The target is a DUF3445 domain-containing protein from Alphaproteobacteria, and the sequence shown may be one domain of it. The binder is a 73-residue miniprotein. Structures and outcomes here are all computed; nothing about binding has been measured.

Target sequence: MNDSRTPILQDKLPRGQADVAAARLPSMRPVVGQWLTFDGAYGAQMGERRRLLQSCEADVYAQTPDGLAAACGFVVAALDALPDGFVRTGDHVRCQDGHEVTIDWRAPLRSIGAVLQQDVCILERRGDEHVLSGAVLCFPASWTLAQKIGKPLIAIHDPVVDYDSAIATRVQRLFDGVQEGRPMWRANLLRYNEADLHQPRLENDPRPVGQPDAPYLRSERQTILRLPQPDAVAFVIHTTMVAADVP

Starting binder sequence: DDDDDAFFFLDYDEDDGKFYLKFYDDDEPEEITFDDLKAYVLVQRFLFGDDDYEVYEDDDGNYLYKNDDYYFR

Computed backbone of the complex, before any changes:
């Protein structure tokens, strides 16, 4: 019978992204040009993103009350960065696929999540830590938003040894290197058994080890930028899924 | 044309066995420790959940792996 879903795939990885993902160290590079990316899978991916926002909102959207200003600042920056194909009238956007969104400034990330082909996480300094203060995360790659919202980075559970204030200071140095107007990016590339874009994982239920013959390649372009208005860092993730057939 | 020189990267110098960090058009790379690199990897795993870099600790120290193909200490 009809499979429940046709895989949502791009035709190929972005040029140069596989090379960046193959790097021995997780270096980041300056973004050249536009920091928002839109590709041929926009219509299909946005259909899935909007479905998740409508039917699974608590799984994909979260906002702390004290993070609202930074979330608004991100939306302002994103609206100003929209390329041709989007038509903006005030707080209203007609998207490339004809869908129309009006920004609700009481839920800015939820609103812009119906426009952008990217996931967004907002991190804000609270004392000497960074806290996840807002996110619209429809295509997570092995974590669950509800387990992370409102928590500092130092509270991340990892099998590697304790993450303390000295390590947090080192992380701070890396974030301080992100200058306003100079976003940076890197990418990963992993083999996946399933084409589903929404694959959240609990901390105690990690993704199975990638299979060498898995039929899909999943790549995230991971962009970090400093917001121009509140002092915050945005992580913007563009997910590409391709069939793993080698030419 | 000077834009090609402005980048952020982590580097490992095979000749001196040390890690370096350079932002954009800074004149000189800054030496960093393996602990700095480990902290960066942990933050990326927090933000993205599943990354192809892993850190292990055993009796000989800490190691960074990329898909079991490369490692550093």
């Amino acid at each position: 019978m009809n499979d429940s879903r046709t895989p949502i795939l791009q035709d190929k990885l972005p040029r140069g992204q596989a090379d960046v993902a193959a790097a021995r160290l997780p270096s980041m590079r300056p973004v050249v040009g536009q920091w928002l990316t839109f590709d041929g899978a926009y219509g299909a991916q946005m259909g899935e993103r909007r479905r998740l926002l409508q039917s699974c909102e608590a799984d994909v959207y979260a906002q702390t009350p004290d993070g609202l200003a930074a979330a608004c600042g991100f939306v302002v920056a994103a609206l100003d960065a929209l390329p041709d194909g989007f038509v903006r009238t005030g707080d209203h956007v007609r998207c490339q696929d004809g869908h129309e969104v009006t920004i609700d400034w009481r839920a800015p990330l939820r609103s812009i999540g119906a426009v952008l082909q990217q996931d967004v996480c907002i991190l804000e300094r609270r004392g000497d830590e960074h806290v996840l203060s807002g996110a619209v995360l429809c295509f997570p790659a092995s974590w669950t938003l509800a387990q992370k919202i409102g928590k500092p980075l130092i509270a991340i559970h990892d099998p590697v040894v304790d993450y303390d204030s000295a390590i947090a200071t080192r992380v701070q140095r890396l974030f301080d290197g992100v200058q306003e107007g100079r976003p940076m990016w890197r990418a990963n590339l992993l083999r996946y058994n399933e084409a589903d874009l929404h694959q959240p994982r609990l901390e105690n239920d990690p993704r199975p080890v990638g299979q060498p013959d898995a039929p899909y390649l999943r790549s995230e372009r991971q962009t970090i930028l400093r917001l121009p208005q509140p002092d915050a860092v945005a992580f913007v993730i563009h997910t590409t899924m391709v069939a793993a057939d080698v030419p | 044309d000077d834009d090609d020189d402005a980048f952020f990267f982590l580097d490992y110098d095979e000749d001196d066995g040390k890690f370096y960090l350079k932002f954009y058009d800074d004149d000189e790379p800054e030496e960093i420790t393996f602990d700095d690199l480990k902290a960066y990897v942990l933050v990326q795993r927090f933000l993205f959940g599943d990354d192809d870099y892993e850190v292990y600790e055993d009796d000989d120290g800490n190691y960074l792996y990329k898909n079991d193909d490369y490692y550093f200490r």

In the starting model, the binder lays one strand, one helix and several loops against the target. On the first strand, binder F8 packs on target M28, L174 and M184, and L10 packs on L25 and P26. Along the helix, Y40, V43, F46 and F48 bury hydrophobic surface, with F48 against target Q222, F235 and I237. Around this greasy middle the target shows many arginines, and binder acids pair with them: E14 with R24, D25 with R182, E30 with R173, D36 with R170, D50 with R207. Binder Y53 and K66 reach the target's backbone around A21 to L25 with their side chains.

## Variant 1: D3F, F7E, Q44F, L47F

Four replacements arrive together. In the loop before the first strand, D3 has no steady target contact. On that strand, F7 packs on target P30. On the helix, Q44 hydrogen-bonds to R186, and L47 packs on L123 and F235.

Applied to this binder, the set is predicted to be beneficial for binding the target. All four replacements carry forward.

The modelled pose shifts. E7 now forms a salt bridge with target R182, F44 packs on P26, M28 and R186, F47 packs on V171, and F3 rests on S27. A likely reason is the added charge pairing and aromatic surface, but the four changes can't be separated.

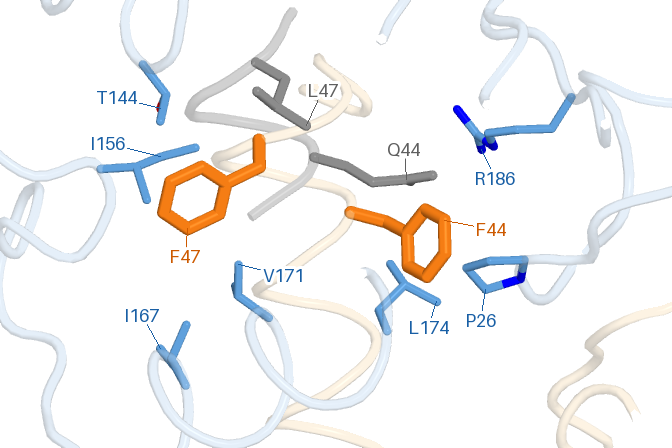
Close-up of L47F and Q44F near target residues P26, I156, I167, V171, L174 and R186, with the old side chains gray, the new ones orange and the target's residues blue. Dashes in these pictures mark polar contacts in a single prediction; the text goes by what most predictions agree on, which may be fewer bonds.

## Variant 2: D50G, Y70E

D50, in the loop after the helix, now holds a salt bridge with target R186. Y70, on the last strand, only grazes R24.

Next to the parent, this variant is predicted to bind the target worse. The parent stays unchanged.

G50 has no side chain to offer and makes only slight contact with N188 and L190, while E70 finds no steady partner, even with R24 nearby. The loss of the acid at 50 probably matters, although neighboring D51 picks up a salt bridge with R186. The pair was tested together, so the blame can't be assigned.

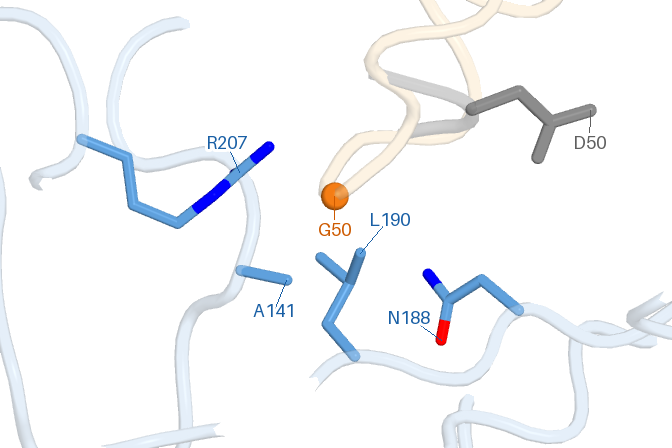
Close-up of D50G near target residues A141, N188, L190 and R207, with the old binder laid onto the new pose.

## Variant 3: F9Q, D25Q, L42V, F47Y

F9, on the first strand, packs on target S27. D25, in a loop, has a salt bridge with R182 and a hydrogen bond to Q179. On the helix, L42 packs on I167 and F47 on V171.

This variant is predicted to bind the target about as well as the parent. None of the four replacements is kept.

The new side chains stay close to the old partners: Q9 on S27, V42 on I167, and Y47 on V171 and L153. Q25 loses the salt bridge but hydrogen-bonds to the backbone of G177. Similar contacts plausibly explain the similar result, though opposing effects could also cancel within the set.

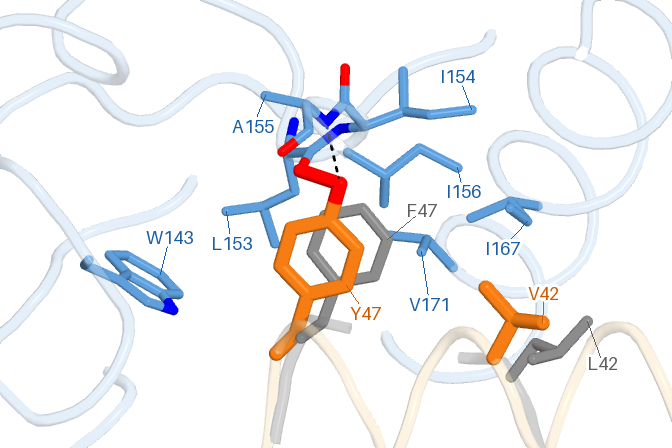
Close-up of F47Y and L42V near target residues W143, L153, I156, I167 and V171.

## Variant 4: Y24P

This is a single replacement. Y24 sits in the loop before the helix, packing on target L174, G177 and M184, and its side chain hydrogen-bonds to the backbone of L174.

Relative to the parent, Y24P seems to favor complex formation with the target, as modelled. It becomes part of the parent.

P24 keeps its packing on G177 and M184 and gains a backbone hydrogen bond to R182. Next door, D25 now pairs with R173. The smaller, more rigid proline may suit this loop better than a bulky tyrosine, and here no other edit clouds the comparison.

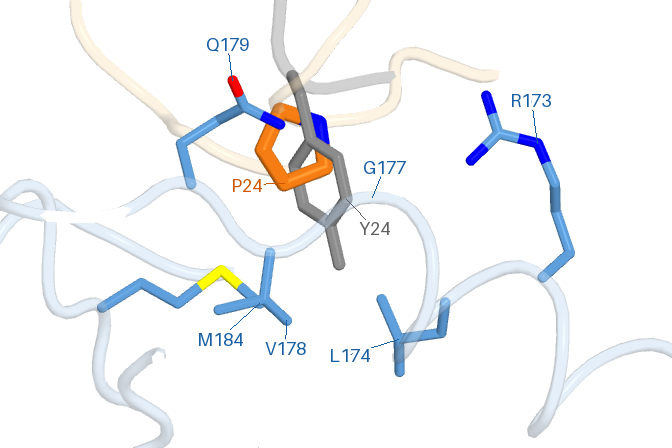
Close-up of Y24P near target residues R173, L174, G177, Q179 and M184.

## Variant 5: F48E

Another single replacement, this time near the end of the helix. F48 packs on target M28, L174, Q222, I224 and F235, and its backbone hydrogen-bonds to N188 and Q222.

The predicted interface with the target after F48E is plausibly much less stable. The parent keeps F48.

E48 ends up against target E220, a like charge, and the pose shifts. P24 also loses its backbone hydrogen bond to R182. The likely cause is simple: a charged side chain replaces an aromatic one in a largely hydrophobic site and meets another acid there.

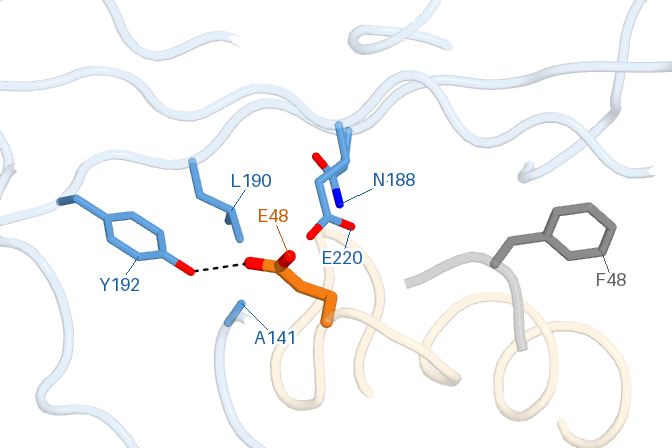
Close-up of F48E near target residues N188, L190, Y192 and E220, with the old binder laid onto the new pose.

## Variant 6: F44I, D69Y

F44, on the helix, packs on target P26, M28 and R186. D69, on the last strand, has no steady target contact.

The F44I, D69Y variant: drop; it is predicted to bind the target much worse. Neither replacement is kept.

I44 still packs on P26 and R186 but no longer on M28, and Y69 remains without a steady contact. The pose shifts, and E7 loses its packing on R182. Isoleucine lacks the flat aromatic face of phenylalanine, which may contribute, but these contacts don't fully explain so large a drop.

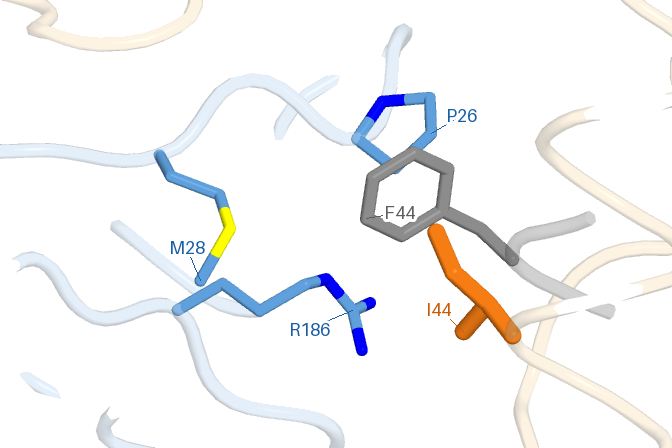
Close-up of F44I near target residues P26, M28 and R186.

## Variant 7: D36P, F48E

F48E returns, now joined by a change near the start of the helix. D36 has a salt bridge with target R170. F48 fills the same hydrophobic site as before.

Applied to this binder, the pair is predicted to be strongly detrimental to binding the target. The parent stays as it was.

The model settles on no reliable pose, so there are no new contacts to read. F48E alone already gives a much worse prediction. Proline also tends to disrupt helices and removes the acid facing R170, but its own share can't be isolated here.

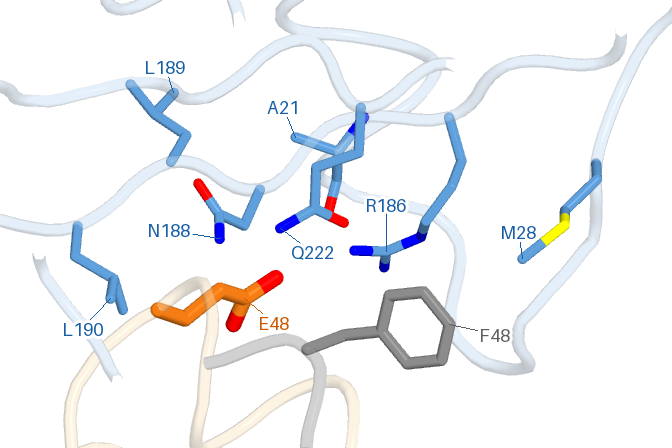
Close-up of F48E near target residues M28, R186, N188, L190 and Q222, with the variant laid onto the earlier design's pose.

## Variant 8: F48V

Position 48 changes again, alone and without adding charge. In the parent, F48 still packs on M28, L174, Q222, I224 and F235.

Next to the parent, the F48V variant is predicted to bind the target much worse. F48 stays.

V48 packs only on target E220, and the pose shifts. Valine is hydrophobic but much smaller, so it probably can't fill the space the phenylalanine ring occupied. With F48E, this suggests that the site needs size as well as greasiness.

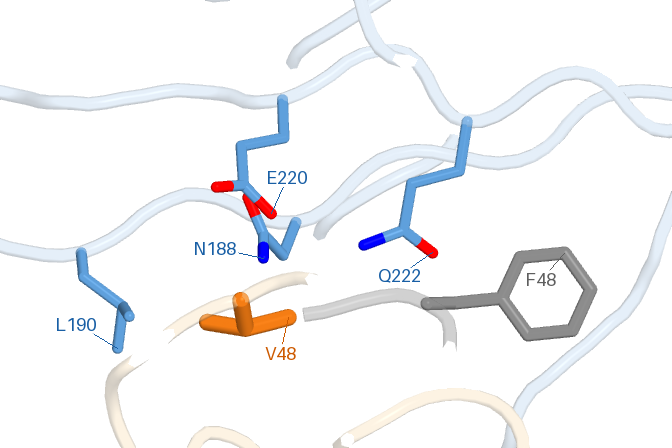
Close-up of F48V near target residues N188, L190, E220 and Q222, with the old binder laid onto the new pose.

## Variant 9: L37Q, K66E

L37, early in the helix, packs on target L25. K66, on the fourth strand, uses its side chain to hydrogen-bond to the backbone of A21 and A23.

This variant is expected to bind the target far worse than the parent. Both replacements are dropped.

Q37 has no steady contact, and E66 merely brushes R24. The pair gives up a hydrophobic contact and the lysine's hydrogen bonds, a plausible reason for the loss. How much each change costs is unknown.

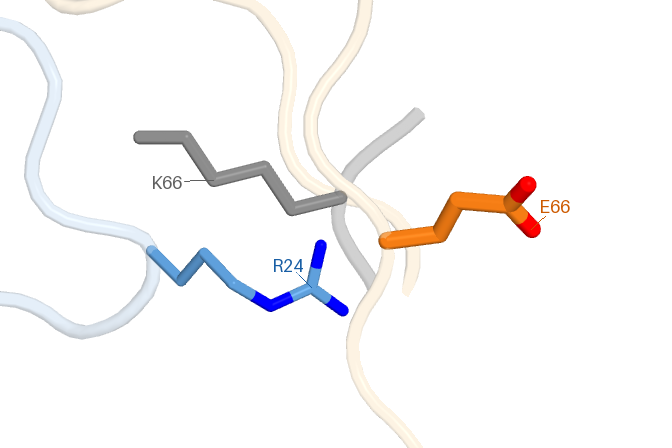
Close-up of K66E near target residue R24, with the old binder laid onto the new pose.

## Variant 10: L10W, D26E, D50Q, D52M

L10, on the first strand, packs on target L25 and P26 and shares a backbone hydrogen bond with P26. In the loops, D26 pairs with R173, D50 pairs with R186, and D52 packs on L190.

Relative to the parent, the set seems to disfavor complex formation with the target, by prediction. The parent carries on unchanged.

Several new contacts look attractive: Q50 hydrogen-bonds to R186 and Q222, M52 packs on R24 and L25, and E26 keeps the salt bridge with R173. Against that, W10 loses the backbone hydrogen bond with P26, and E7 no longer packs on R182. The contacts don't settle which change does the harm.

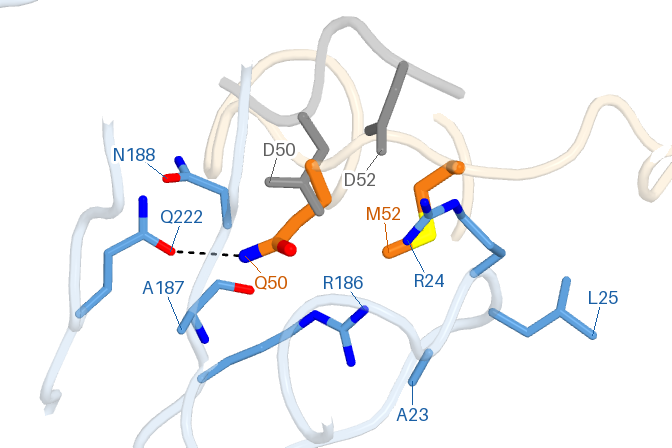
Close-up of D50Q and D52M near target residues R24, L25, R186, N188 and Q222.

## Variant 11: F23L, F46Y

F23, in the loop before the helix, packs on target R173 and L174. F46, on the helix, packs on I167.

The interface with the target after F23L and F46Y is plausibly more stable, according to the prediction. Both replacements join the parent.

L23 keeps R173 but gives up L174. Y46 keeps I167 and adds H157. Tyrosine retains the aromatic ring while adding a polar group, which may suit a site where a hydrophobic residue and a histidine lie together. The two changes aren't separated.

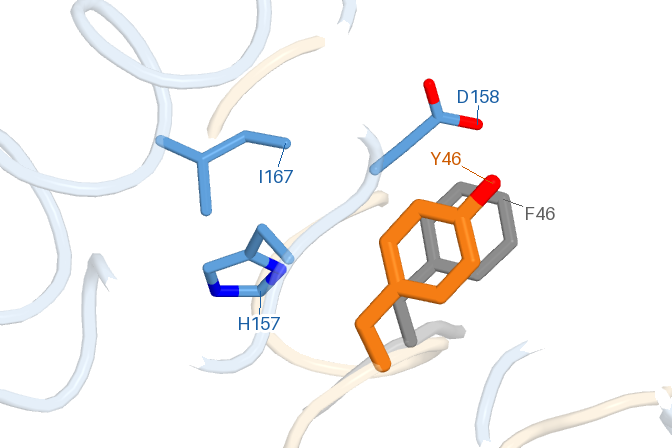
Close-up of F46Y near target residues H157, D158 and I167.

## Variant 12: D2M, Y40L, Y53H, K66N

D2, near the start of the chain, only grazes target R29. Y40, on the helix, packs on R170. Y53, on the third strand, packs on R24 and P26 and hydrogen-bonds to the backbone of R24. K66 holds the backbone of A21 and A23.

The D2M, Y40L, Y53H, K66N variant: drop; it is predicted to bind the target worse. All four are discarded.

H53 and N66 have no steady contact, L40 moves to I167, and the pose shifts. Asparagine is shorter than lysine, and the side-chain hydrogen bonds at both 53 and 66 disappear together. That is a likely reason, but not an isolated one.

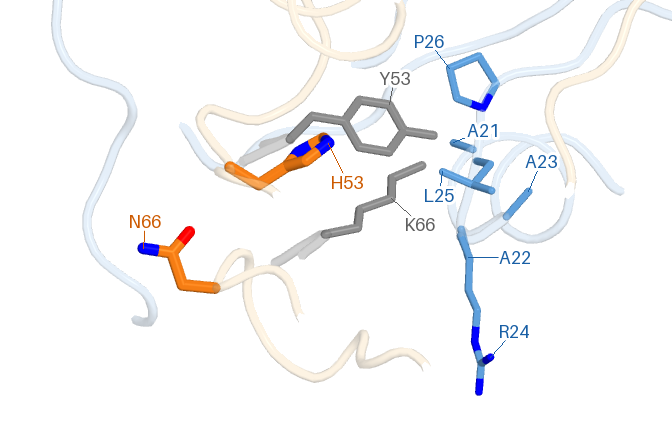
Close-up of Y53H and K66N near target residues A21, A22, A23, R24, L25 and P26.

## Variant 13: D25S, F44E

D25 has a salt bridge with target R173 and packs on G177. F44 packs on P26 and R186.

Applied to this binder, the pair is predicted to be strongly detrimental to binding the target. The parent keeps D25 and F44.

E44 still packs on P26 and R186 and even adds a salt bridge with R186. S25, uncharged, makes only light contact with G177 and Q179, and D26 also loses its salt bridge with R173. Weaker charge pairing at R173 may contribute; the new bridge at 44 evidently doesn't make up for the whole change.

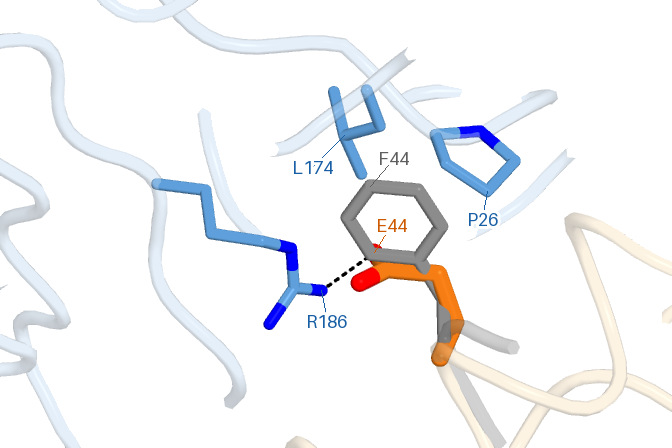
Close-up of F44E near target residues P26, L174 and R186.

## Variant 14: D51E, Y71L

D51, in the loop after the helix, packs on target L190 and pairs with R201. Y71, on the last strand, has no steady contact.

Next to the parent, this variant is predicted to bind the target better. Both replacements carry forward.

E51 keeps L190 and now pairs with R207 in place of R201, while L71 packs on R24. Elsewhere, D5 gains a salt bridge with R29. Glutamate carries the same charge on a longer side chain, which may help it reach R207. The share due to Y71L remains open.

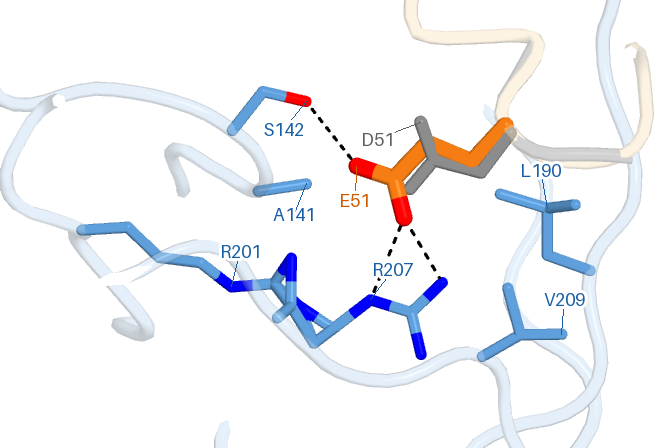
Close-up of D51E near target residues A141, L190, R201 and R207.

## Variant 15: Y12E, Y46N, F47L, L71Y

Y12, on the first strand, lightly touches target R24 and L25. Y46 packs on H157 and I167. F47 packs on L153, I156, H157, I167 and V171. L71, which this set returns to tyrosine, packs on R24.

This variant is predicted to bind the target much worse than the parent. None of it is kept.

E12 gains a salt bridge with R24, but L47 retains only L153, N46 barely reaches its old partners, and Y71 loses R24. The loss of aromatic surface on the helix is the likeliest reason, though four changes share the result.

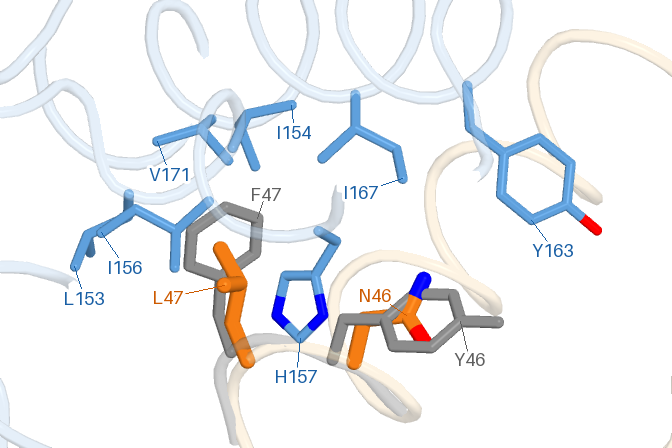
Close-up of F47L and Y46N near target residues L153, I156, H157, I167 and V171.

## Where the design ends

The best design is the parent after variant 14. It differs from the start by D3F, F7E, F23L, Y24P, Q44F, F46Y, L47F, D51E and Y71L, and is predicted to bind far better than the starting design.

Final binder sequence: DDFDDAEFFLDYDEDDGKFYLKLPDDDEPEEITFDDLKAYVLVFRYFFGDEDYEVYEDDDGNYLYKNDDYLFR

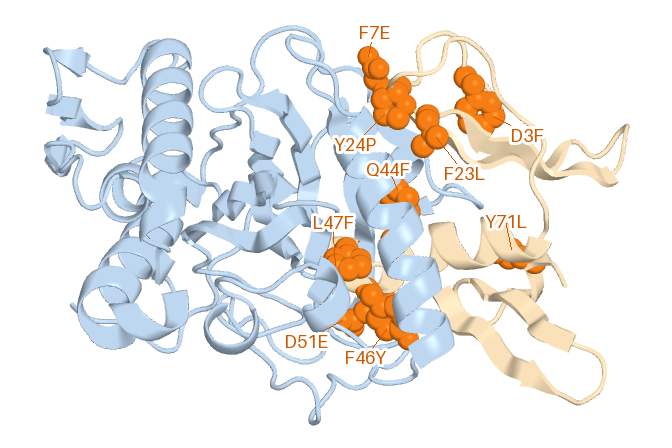
The whole final complex, with the target pale blue, the binder pale orange and the side chains that differ from the start shown as orange spheres.

## What this target wants from a binder

The predictions favor a helix with large aromatic side chains facing the target's hydrophobic surface. Position 48 is the clearest case: phenylalanine sits against L174, I224 and F235, and both glutamate and valine, each tested alone, look much worse. Phenylalanine is also favored at 44, where isoleucine and glutamate each appear in much weaker sets. At 47, phenylalanine covers L153 to V171; tyrosine appears in a neutral set, leucine in a much worse one. Tyrosine at 46 suits H157 and I167, with less certainty.

Around that core, the predictions favor acids facing arginines: E7 toward R182, D25 and D26 toward R173, D50 toward R186, and E51 toward R207. A salt bridge is no guarantee, since E44 and E12 both gain one in sets that lose. At the edge, Y53 and K66 appear useful for holding the target's backbone from A21 to R24; every set that changes K66 does worse. In the loop at 24, proline is favored over tyrosine, on the strength of a single clean comparison.

What to avoid, on these predictions, is an acid at 48 beside E220, a small side chain in that same site, and trading the helix's aromatic residues for polar ones. Most other lessons come from grouped replacements, so they're best treated as leads to test one at a time.